Engineer: The target is a HicA family addiction module toxin from an Actinomycetes bacterium, possibly just one domain of it.

Target: MVDPRFPSMKAKQLRRVIDRLGYVRARKGSGSHQTLKAPGRPTIVWAHHDGATLAPGLVHAVLCKQIGLDVEEALALLSKKGR

Starting antibody Fv: VH: QVQLVQSGAEVKKPGSSVKVSCKASGGTDDFVLIGWVRQAPGQGLEWVGSVTIVSGFTNYARKFQGRVTITADKSSNIAYMELTSLRFEDTAVYYCARFDIRDRRSPSGYTSAFLDVWGQGTTVTVSS VL: QSALTQPPSASGSPGQSVTISCTGTYNDVRKRNYVSWYQQHAGKVPKLMIFEVSKRPSGVPDRFSGSKSGNTASLTVSGLQAEDEADYYCSSLHGLFQPYVFGGGTKLTVL

Here is the predicted structure of the unmutated complex.
Amino acid sequence: MVDPRFPSMKAKQLRRVIDRLGYVRARKGSGSHQTLKAPGRPTIVWAHHDGATLAPGLVHAVLCKQIGLDVEEALALLSKKGR
Amino acid sequence: QVQLVQSGAEVKKPGSSVKVSCKASGGTDDFVLIGWVRQAPGQGLEWVGSVTIVSGFTNYARKFQGRVTITADKSSNIAYMELTSLRFEDTAVYYCARFDIRDRRSPSGYTSAFLDVWGQGTTVTVSS
Amino acid sequence: QSALTQPPSASGSPGQSVTISCTGTYNDVRKRNYVSWYQQHAGKVPKLMIFEVSKRPSGVPDRFSGSKSGNTASLTVSGLQAEDEADYYCSSLHGLFQPYVFGGGTKLTVL
Repeated sequence: MVDPRFPSMKAKQLRRVIDRLGYVRARKGSGSHQTLKAPGRPTIVWAHHDGATLAPGLVHAVLCKQIGLDVEEALALLSKKGR
Repeated sequence: QVQLVQSGAEVKKPGSSVKVSCKASGGTDDFVLIGWVRQAPGQGLEWVGSVTIVSGFTNYARKFQGRVTITADKSSNIAYMELTSLRFEDTAVYYCARFDIRDRRSPSGYTSAFLDVWGQGTTVTVSS
Repeated sequence: QSALTQPPSASGSPGQSVTISCTGTYNDVRKRNYVSWYQQHAGKVPKLMIFEVSKRPSGVPDRFSGSKSGNTASLTVSGLQAEDEADYYCSSLHGLFQPYVFGGGTKLTVL
């Protein structure tokens, strides 16, 4: 069950959030699937085009299941502006 | 092969600003994070902050929040650290260093987090 | 106060083993394998000795070893030599944006 505080958002918006965690594109990925790496974080695969709208469940899955943030960390990250 | 070369020593007055540069050379185009570490005379290593070269996103240690700006110029592979409102306690050697996250032999694991290449340091002296 | 606590000093005689501890105030050391150790001789730049708790970069002698137990990481220097006299810093990632932090450092004296 997804915490109702998780928003939907464009993939471009969530990608910016992910980049703030230090994720960069690994050079071996090409095409529509990007491998992203960050110091001390799990490797993730990004396969969403910028204009796609991501449902709250997917936003939660990316931040909490793939990246491994707890719920309060993820919500704090989504609410930060300029940080 | 990869080298980080920093700008020269600076002498500054209290209340002024300093901007230290760090140029990366001799590497591949797989470039990740530049961190900044300082060391006051006779003291330990202190994290200042970092920038992700490709995206420009920064992380600052809480102590420096509001006084430090770390930037990067991707086209020249130069990172910059600017510290404002200088105080006497900001007298230190300022190092840049690279996080190496290019380990591709661990496809499902966590990415390593260590500083493998260090610049030579830039001495910043704050005095009247 | 650092999020990583080290003893301020340690000492040993040539040929002995010395262990330097690094304890986290958060569970970062226990939960993750981020701990690194840096050696710094006086007037020199720091050098990476151990990464990912226990791995040695090329060129670092195997008498330098790392481990962890609970929320404490350890650097062990066996077969202590005069050139091992230096400051030693542990480091780890810390917090939501994973800012890098250093321990306060340990001055290792070879007696």

How does this design sit?

Analyst: Every structure and binding change here is a computational prediction, not an observation. Numbering is sequential along each chain; HC and LC mark the antibody's heavy and light chains, and unprefixed residues are the target's.

HC L33, HC F99, HC I101, HC A113 and LC L93 gather around P39, in a target loop. In CDR-H3, HC T111 forms backbone hydrogen bonds with the strand residues G40 and R41, while HC Y110 lies against R41 and P42. Elsewhere, HC D30 makes a salt bridge with R27, HC T52 touches V24 and HC F57 rests on helical D19. This design is the first template, the running best against which each variant is compared.

Engineer: What happens with HC D29→S, HC F57→N and LC F97→Y?

Analyst: The variant ranks about the same, so the template stays. HC 29 has no steady contact either way, and HC N57 only grazes D19. LC Y97 leaves R20 and L77 to lie against R83 and hydrogen-bond to its backbone, perhaps an even trade.

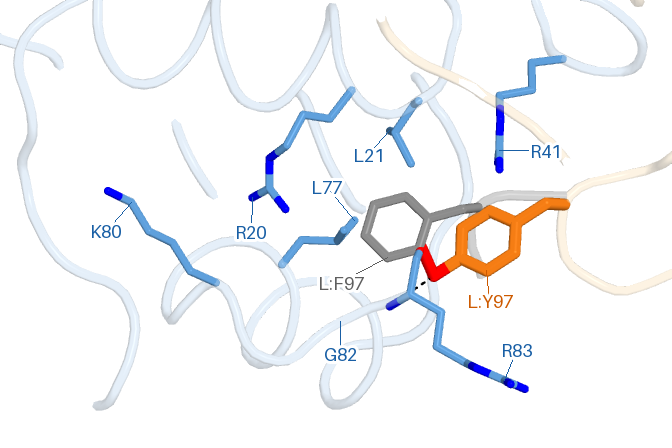
LC F97→Y near R20, L77 and R83, with the old side chain gray, the new one orange and target residues blue. These views use one predicted model apiece and draw its polar contacts as dashes; the discussion ignores those that don't recur across predictions.

Engineer: And HC D30→R with HC I101→V?

Analyst: There is no clear predicted change, and neither is kept. HC 30 loses its salt bridge with R27, while the smaller HC V101 still reaches P39. New hydrogen bonds, from HC R102 to the A26 backbone and from HC G109 to T43, may compensate.

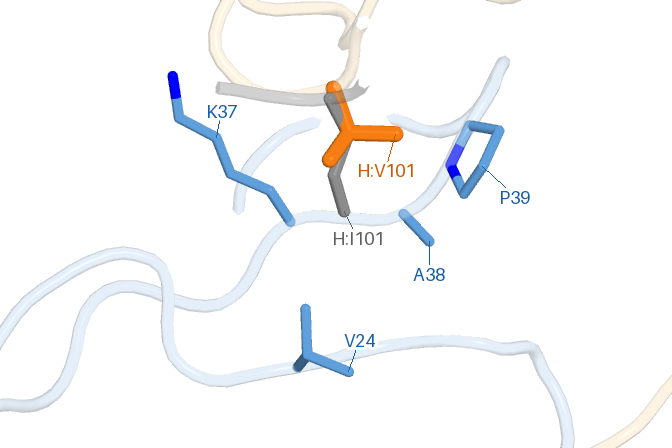
HC I101→V beside K37, A38 and P39.

Engineer: What about HC S55→R, HC T111→V, HC S112→H and LC Y34→H?

Analyst: They rank level with the template, which stands. HC R55 gains a salt bridge with D19 but sits near the like-charged R15. HC V111 keeps the backbone bonds to G40 and R41, which need no hydroxyl, and adds packing on K37. HC 112 still just brushes the target, and LC H34 holds G40 as tyrosine does.

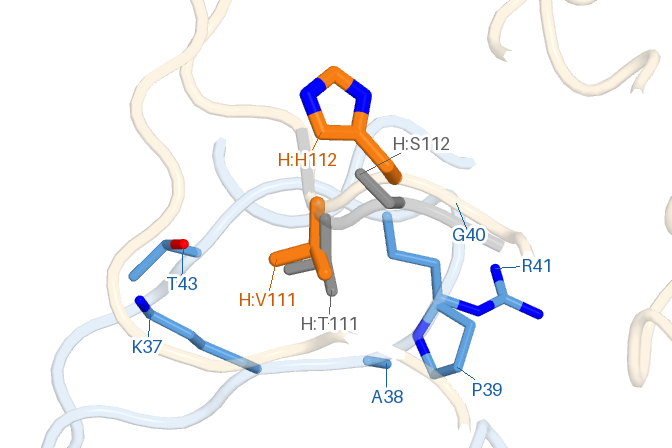
HC T111→V and HC S112→H along the target stretch from K37 to T43.

Engineer: How does HC I101→L fare alongside LC F97→Y?

Analyst: The pair gives a predicted gain and becomes the template. HC L101 still sits on P39, and this time LC Y97 stays with R20 and L77. Leucine's different branching might fit the proline ring better, but unchanged contacts don't explain the result.

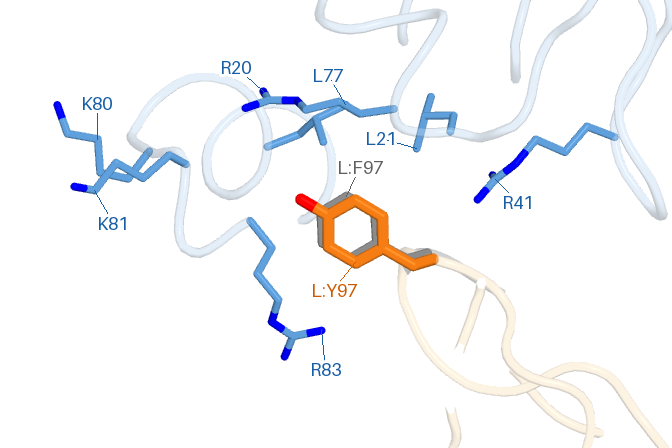
LC F97→Y among R20, L21, R41 and L77.

Engineer: Next come HC F31→D, HC T52→V, HC S108→G and LC L96→R.

Analyst: This variant ranks better, and all four carry forward. Where phenylalanine had no steady contact, HC D31 packs against V24 and R25, bonds to the R25 backbone and pairs with its positive charge. HC V52, a nonpolar counterpart of threonine, adds G22 to its V24 contact. The flexible HC G108 gains a backbone bond with T43. LC R96 trades packing and a bond to R41 for a salt bridge with E73.

The pose also shifts: HC T111 gains a hydrogen bond to T43, and LC Y34 loses its bond to G40. No single substitution can take the credit.

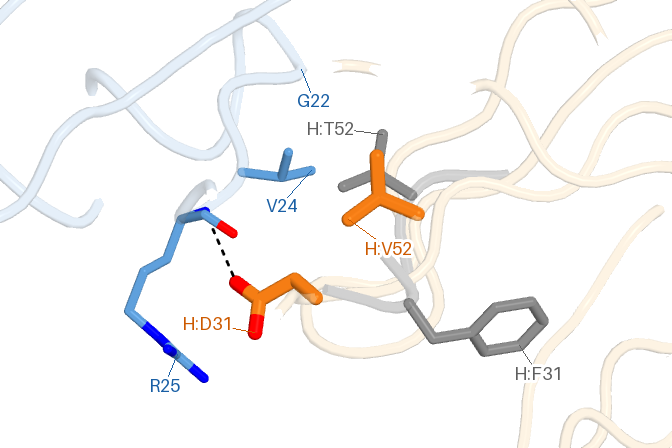
HC F31→D and HC T52→V by G22, V24 and R25, with the old binder laid onto the new pose.

Engineer: What do HC S55→T and LC L93→I do?

Analyst: They bring a predicted gain, and both join the template. HC T55 settles against D19, which serine only skimmed. LC I93 covers G40 as well as P39. Branching close to the backbone plausibly fills small gaps at both sites.

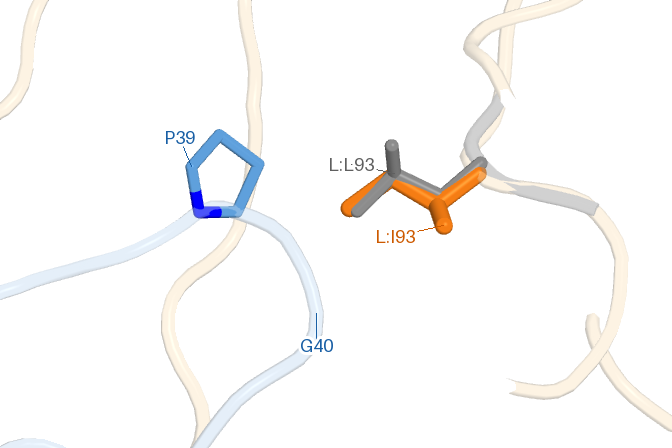
LC L93→I against P39 and G40.

Engineer: Consider HC D29→R, HC L33→Y, HC S106→D and HC Y110→P.

Analyst: That combination ranks far worse and is dropped. HC P110 gives up the tyrosine's packing on R41 and P42, and neighbouring HC T111 loses its backbone bond with G40. Proline's rigid backbone may disturb the pairing with the strand. HC Y33 adds contact with V24, but its bulk could crowd the site, and HC D31 loses a bond to R25. HC 29 and HC 106 make little contact before or after.

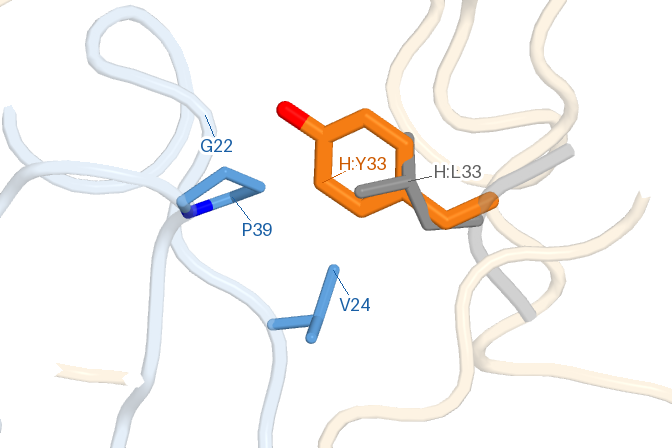
HC L33→Y near G22, V24 and P39.

Engineer: And HC F57→A, HC R104→Q and HC R105→D?

Analyst: A predicted gain makes this the new template. HC A57 surrenders most of the ring's contact with R20, L21 and G22, and neither HC Q104 nor HC D105 touches the target steadily. However, HC D30 gains a bond to the R27 backbone and HC D103 one to T43, while HC G109 loses one to T43. Shedding positive charge may suit a surface rich in arginine and lysine, though that effect isn't isolated.

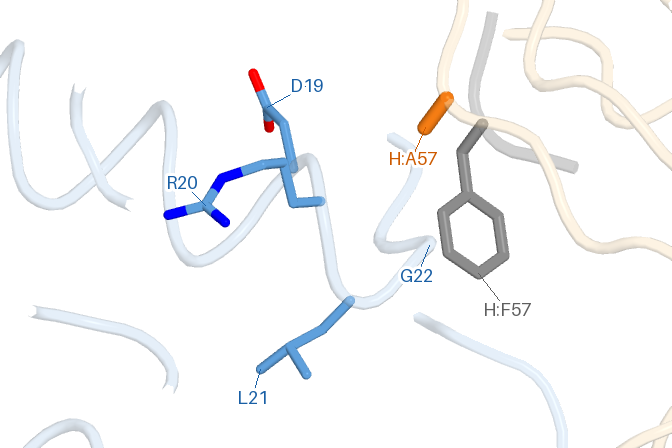
HC F57→A opposite D19, R20, L21 and G22.

Engineer: What comes of HC D31→F with HC D103→E?

Analyst: A predicted loss, so both aspartates stay. Phenylalanine at HC 31 keeps the V24 contact but forfeits the salt bridge and hydrogen bonds with R25. HC E103 merely rests on T43, losing the hydrogen bond there and a salt bridge with K37. Since its charge is unchanged, side-chain length may matter.

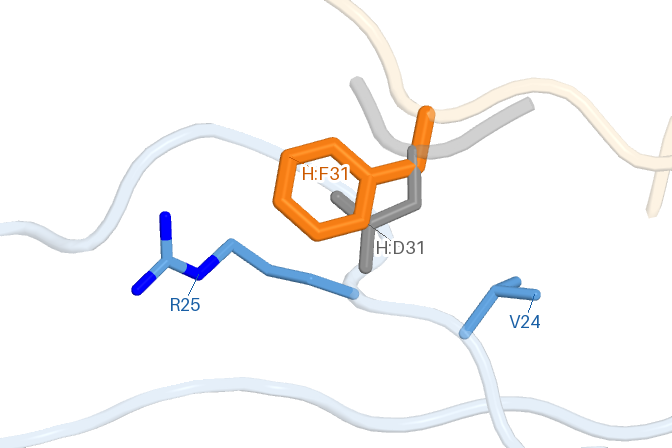
HC D31→F next to V24 and R25.

Engineer: How about HC V52→T and HC R102→G?

Analyst: The variant ranks far worse, leaving the template as it is. HC T52 keeps V24 but loses G22. HC G102, replacing an arginine with no steady contact, bonds to K37 through its backbone. K37 also switches its salt bridge from HC D103 to HC D105, and HC D30 loses its bond to R27. Glycine may let CDR-H3 rearrange unfavorably, and threonine may be too polar for its patch.

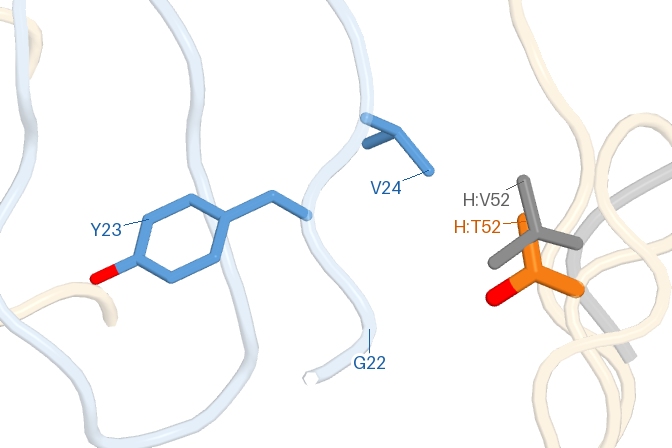
HC V52→T beside G22, Y23 and V24.

Engineer: Then there are HC V32→I, HC L33→I and LC P99→I.

Analyst: Together they rank better, and all enter the template. HC I33 spans V24 and P39, two nonpolar side chains, where leucine reached only P39. HC G109 regains its bond to T43. HC 32 and LC 99 have no steady target contact before or after, so any contribution from them is probably indirect.

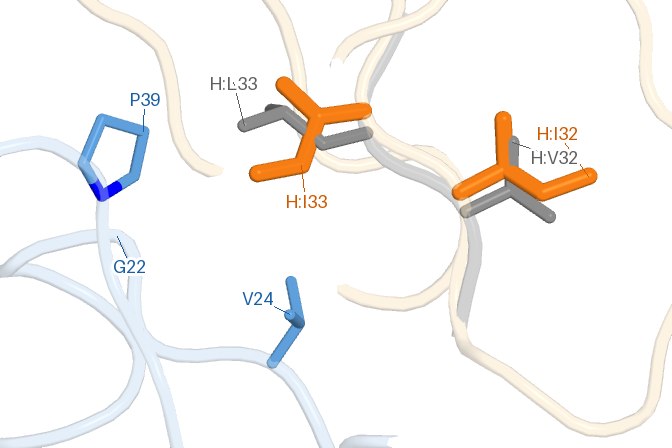
HC L33→I and HC V32→I, shown with G22, V24 and P39.

Engineer: What follows from HC I33→V and HC L101→R?

Analyst: A large predicted loss, and neither is adopted. In the template, HC I33 touches V24 and P39, and HC L101 touches K37 and P39. The variant has no reliable modelled pose, so its contacts are unknown. Valine may leave a gap, while arginine would bring positive charge to a nonpolar spot beside K37.

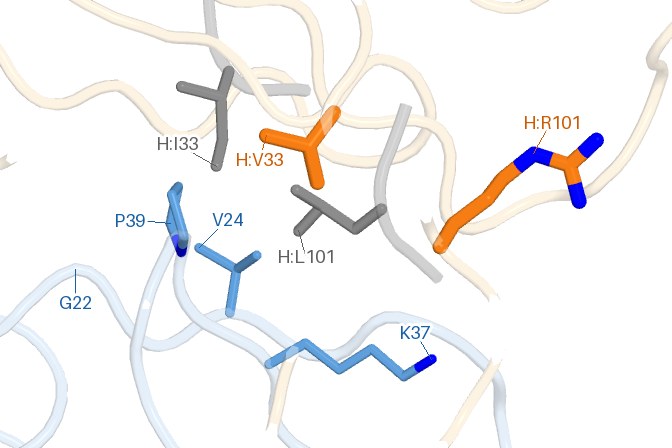
HC L101→R and HC I33→V, drawn with V24, K37 and P39.

Engineer: And HC D29→S, HC D31→Y and HC A113→S?

Analyst: These rank worse, and the template holds. HC Y31 lies along R25 to R27 and bonds to the backbones of R27 and K28, but the salt bridge with R25 is gone. As with phenylalanine, the ring seems a poor exchange for that charge pair. HC S113 still meets P39, now with a polar group, and HC 29 stays out of contact.

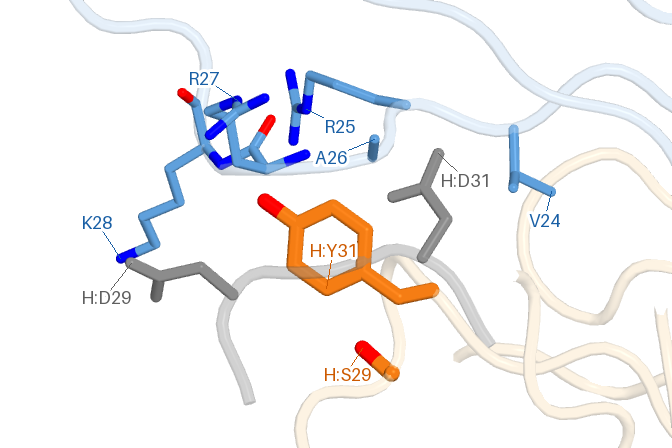
HC D31→Y and HC D29→S by the target loop from V24 to K28.

Engineer: What about HC D103→W, HC Y110→D and LC I93→N?

Analyst: The predicted loss is large, so none is retained. HC W103 loses T43 and scarcely reaches K37. HC D110 only brushes R41 and P42, suggesting that an opposite charge can't replace the ring's broad surface. Polar LC N93 keeps G40 but lets go of P39. HC D31 also loses its hold on R25.

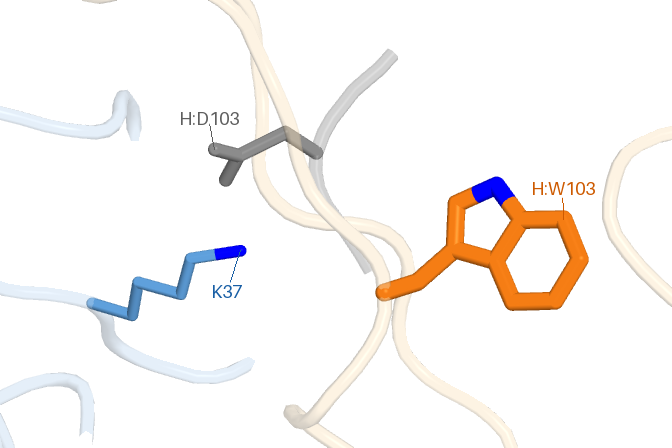
HC D103→W near K37, with the old binder laid onto the new pose.

Engineer: How do HC Y110→K, HC T111→Y and LC Y34→S compare?

Analyst: They rank far worse and are discarded. HC K110 touches P42 and bonds to the R41 backbone but no longer packs on that arginine. HC Y111 loses threonine's hydrogen bonds to G40, R41 and T43, and HC G109 also detaches from T43. Valine preserved the backbone bonds from HC 111, so tyrosine's bulk is a plausible cause. The small LC S34 no longer reaches G40.

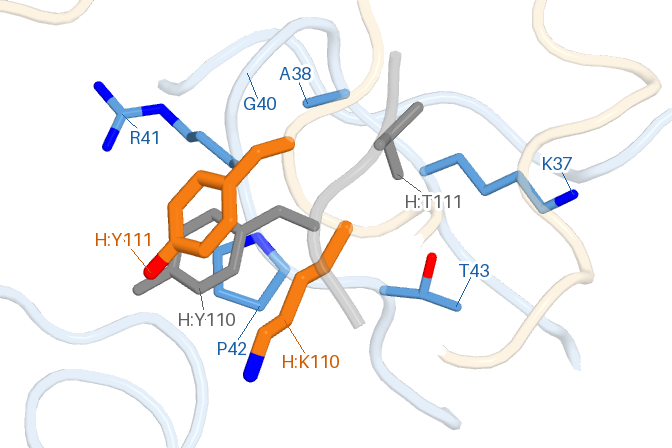
HC T111→Y and HC Y110→K along the target from K37 to T43.

Engineer: And HC V52→N with HC Y110→L?

Analyst: Here the prediction is a large loss, and the template is unchanged. No pose is dependable enough to read contacts from. Asparagine puts a polar amide where valine covered G22 and V24, and leucine lacks the flat ring that lay against R41 and P42. Either could be responsible.

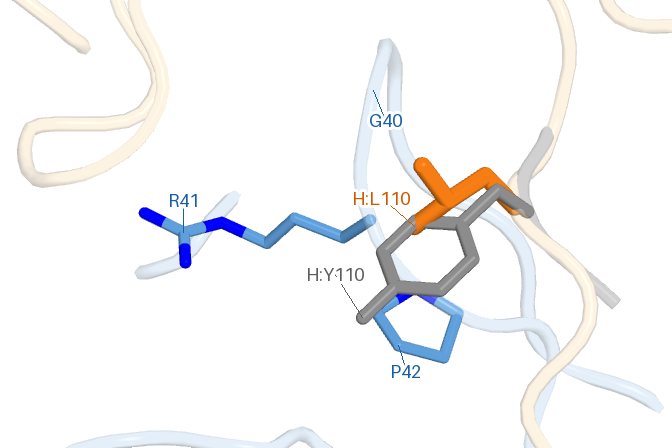
HC Y110→L beside G40, R41 and P42.

Engineer: Which design comes out best overall?

Analyst: The template formed by adding HC V32→I, HC L33→I and LC P99→I. It ranks far better than the start, and its predicted interface is confident.

Final design: VH: QVQLVQSGAEVKKPGSSVKVSCKASGGTDDDIIIGWVRQAPGQGLEWVGSVVIVTGATNYARKFQGRVTITADKSSNIAYMELTSLRFEDTAVYYCARFDLRDQDSPGGYTSAFLDVWGQGTTVTVSS VL: QSALTQPPSASGSPGQSVTISCTGTYNDVRKRNYVSWYQQHAGKVPKLMIFEVSKRPSGVPDRFSGSKSGNTASLTVSGLQAEDEADYYCSSIHGRYQIYVFGGGTKLTVL

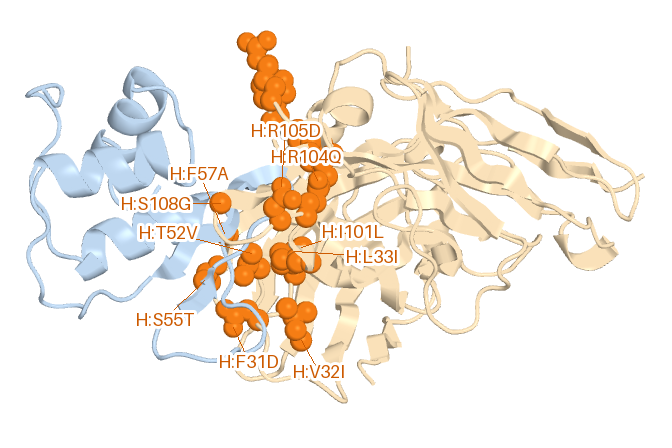
The whole final complex, with the target pale blue, the binder pale orange and side chains that differ from the start as orange spheres.

Engineer: So what does this target want from a binder?

Analyst: The predictions favor nonpolar side chains around P39: HC I33, HC L101, HC A113 and LC I93, with HC V52 on the nearby G22 and V24. They favor close backbone bonding to the G40–T43 strand, through HC G108, HC G109 and a compact residue such as threonine at HC 111. HC Y110 supplies a ring against R41 and P42. Short acidic side chains suit HC 31, facing R25, and HC 103, near K37 and T43, while HC T55 rests on D19.

Because the substitutions come in groups, each preference is an inference. The predictions argue against aromatics at HC 31, bulk at HC 111, polar or charged groups in the nonpolar cluster, and replacing HC Y110, since every variant that does so ranks far worse.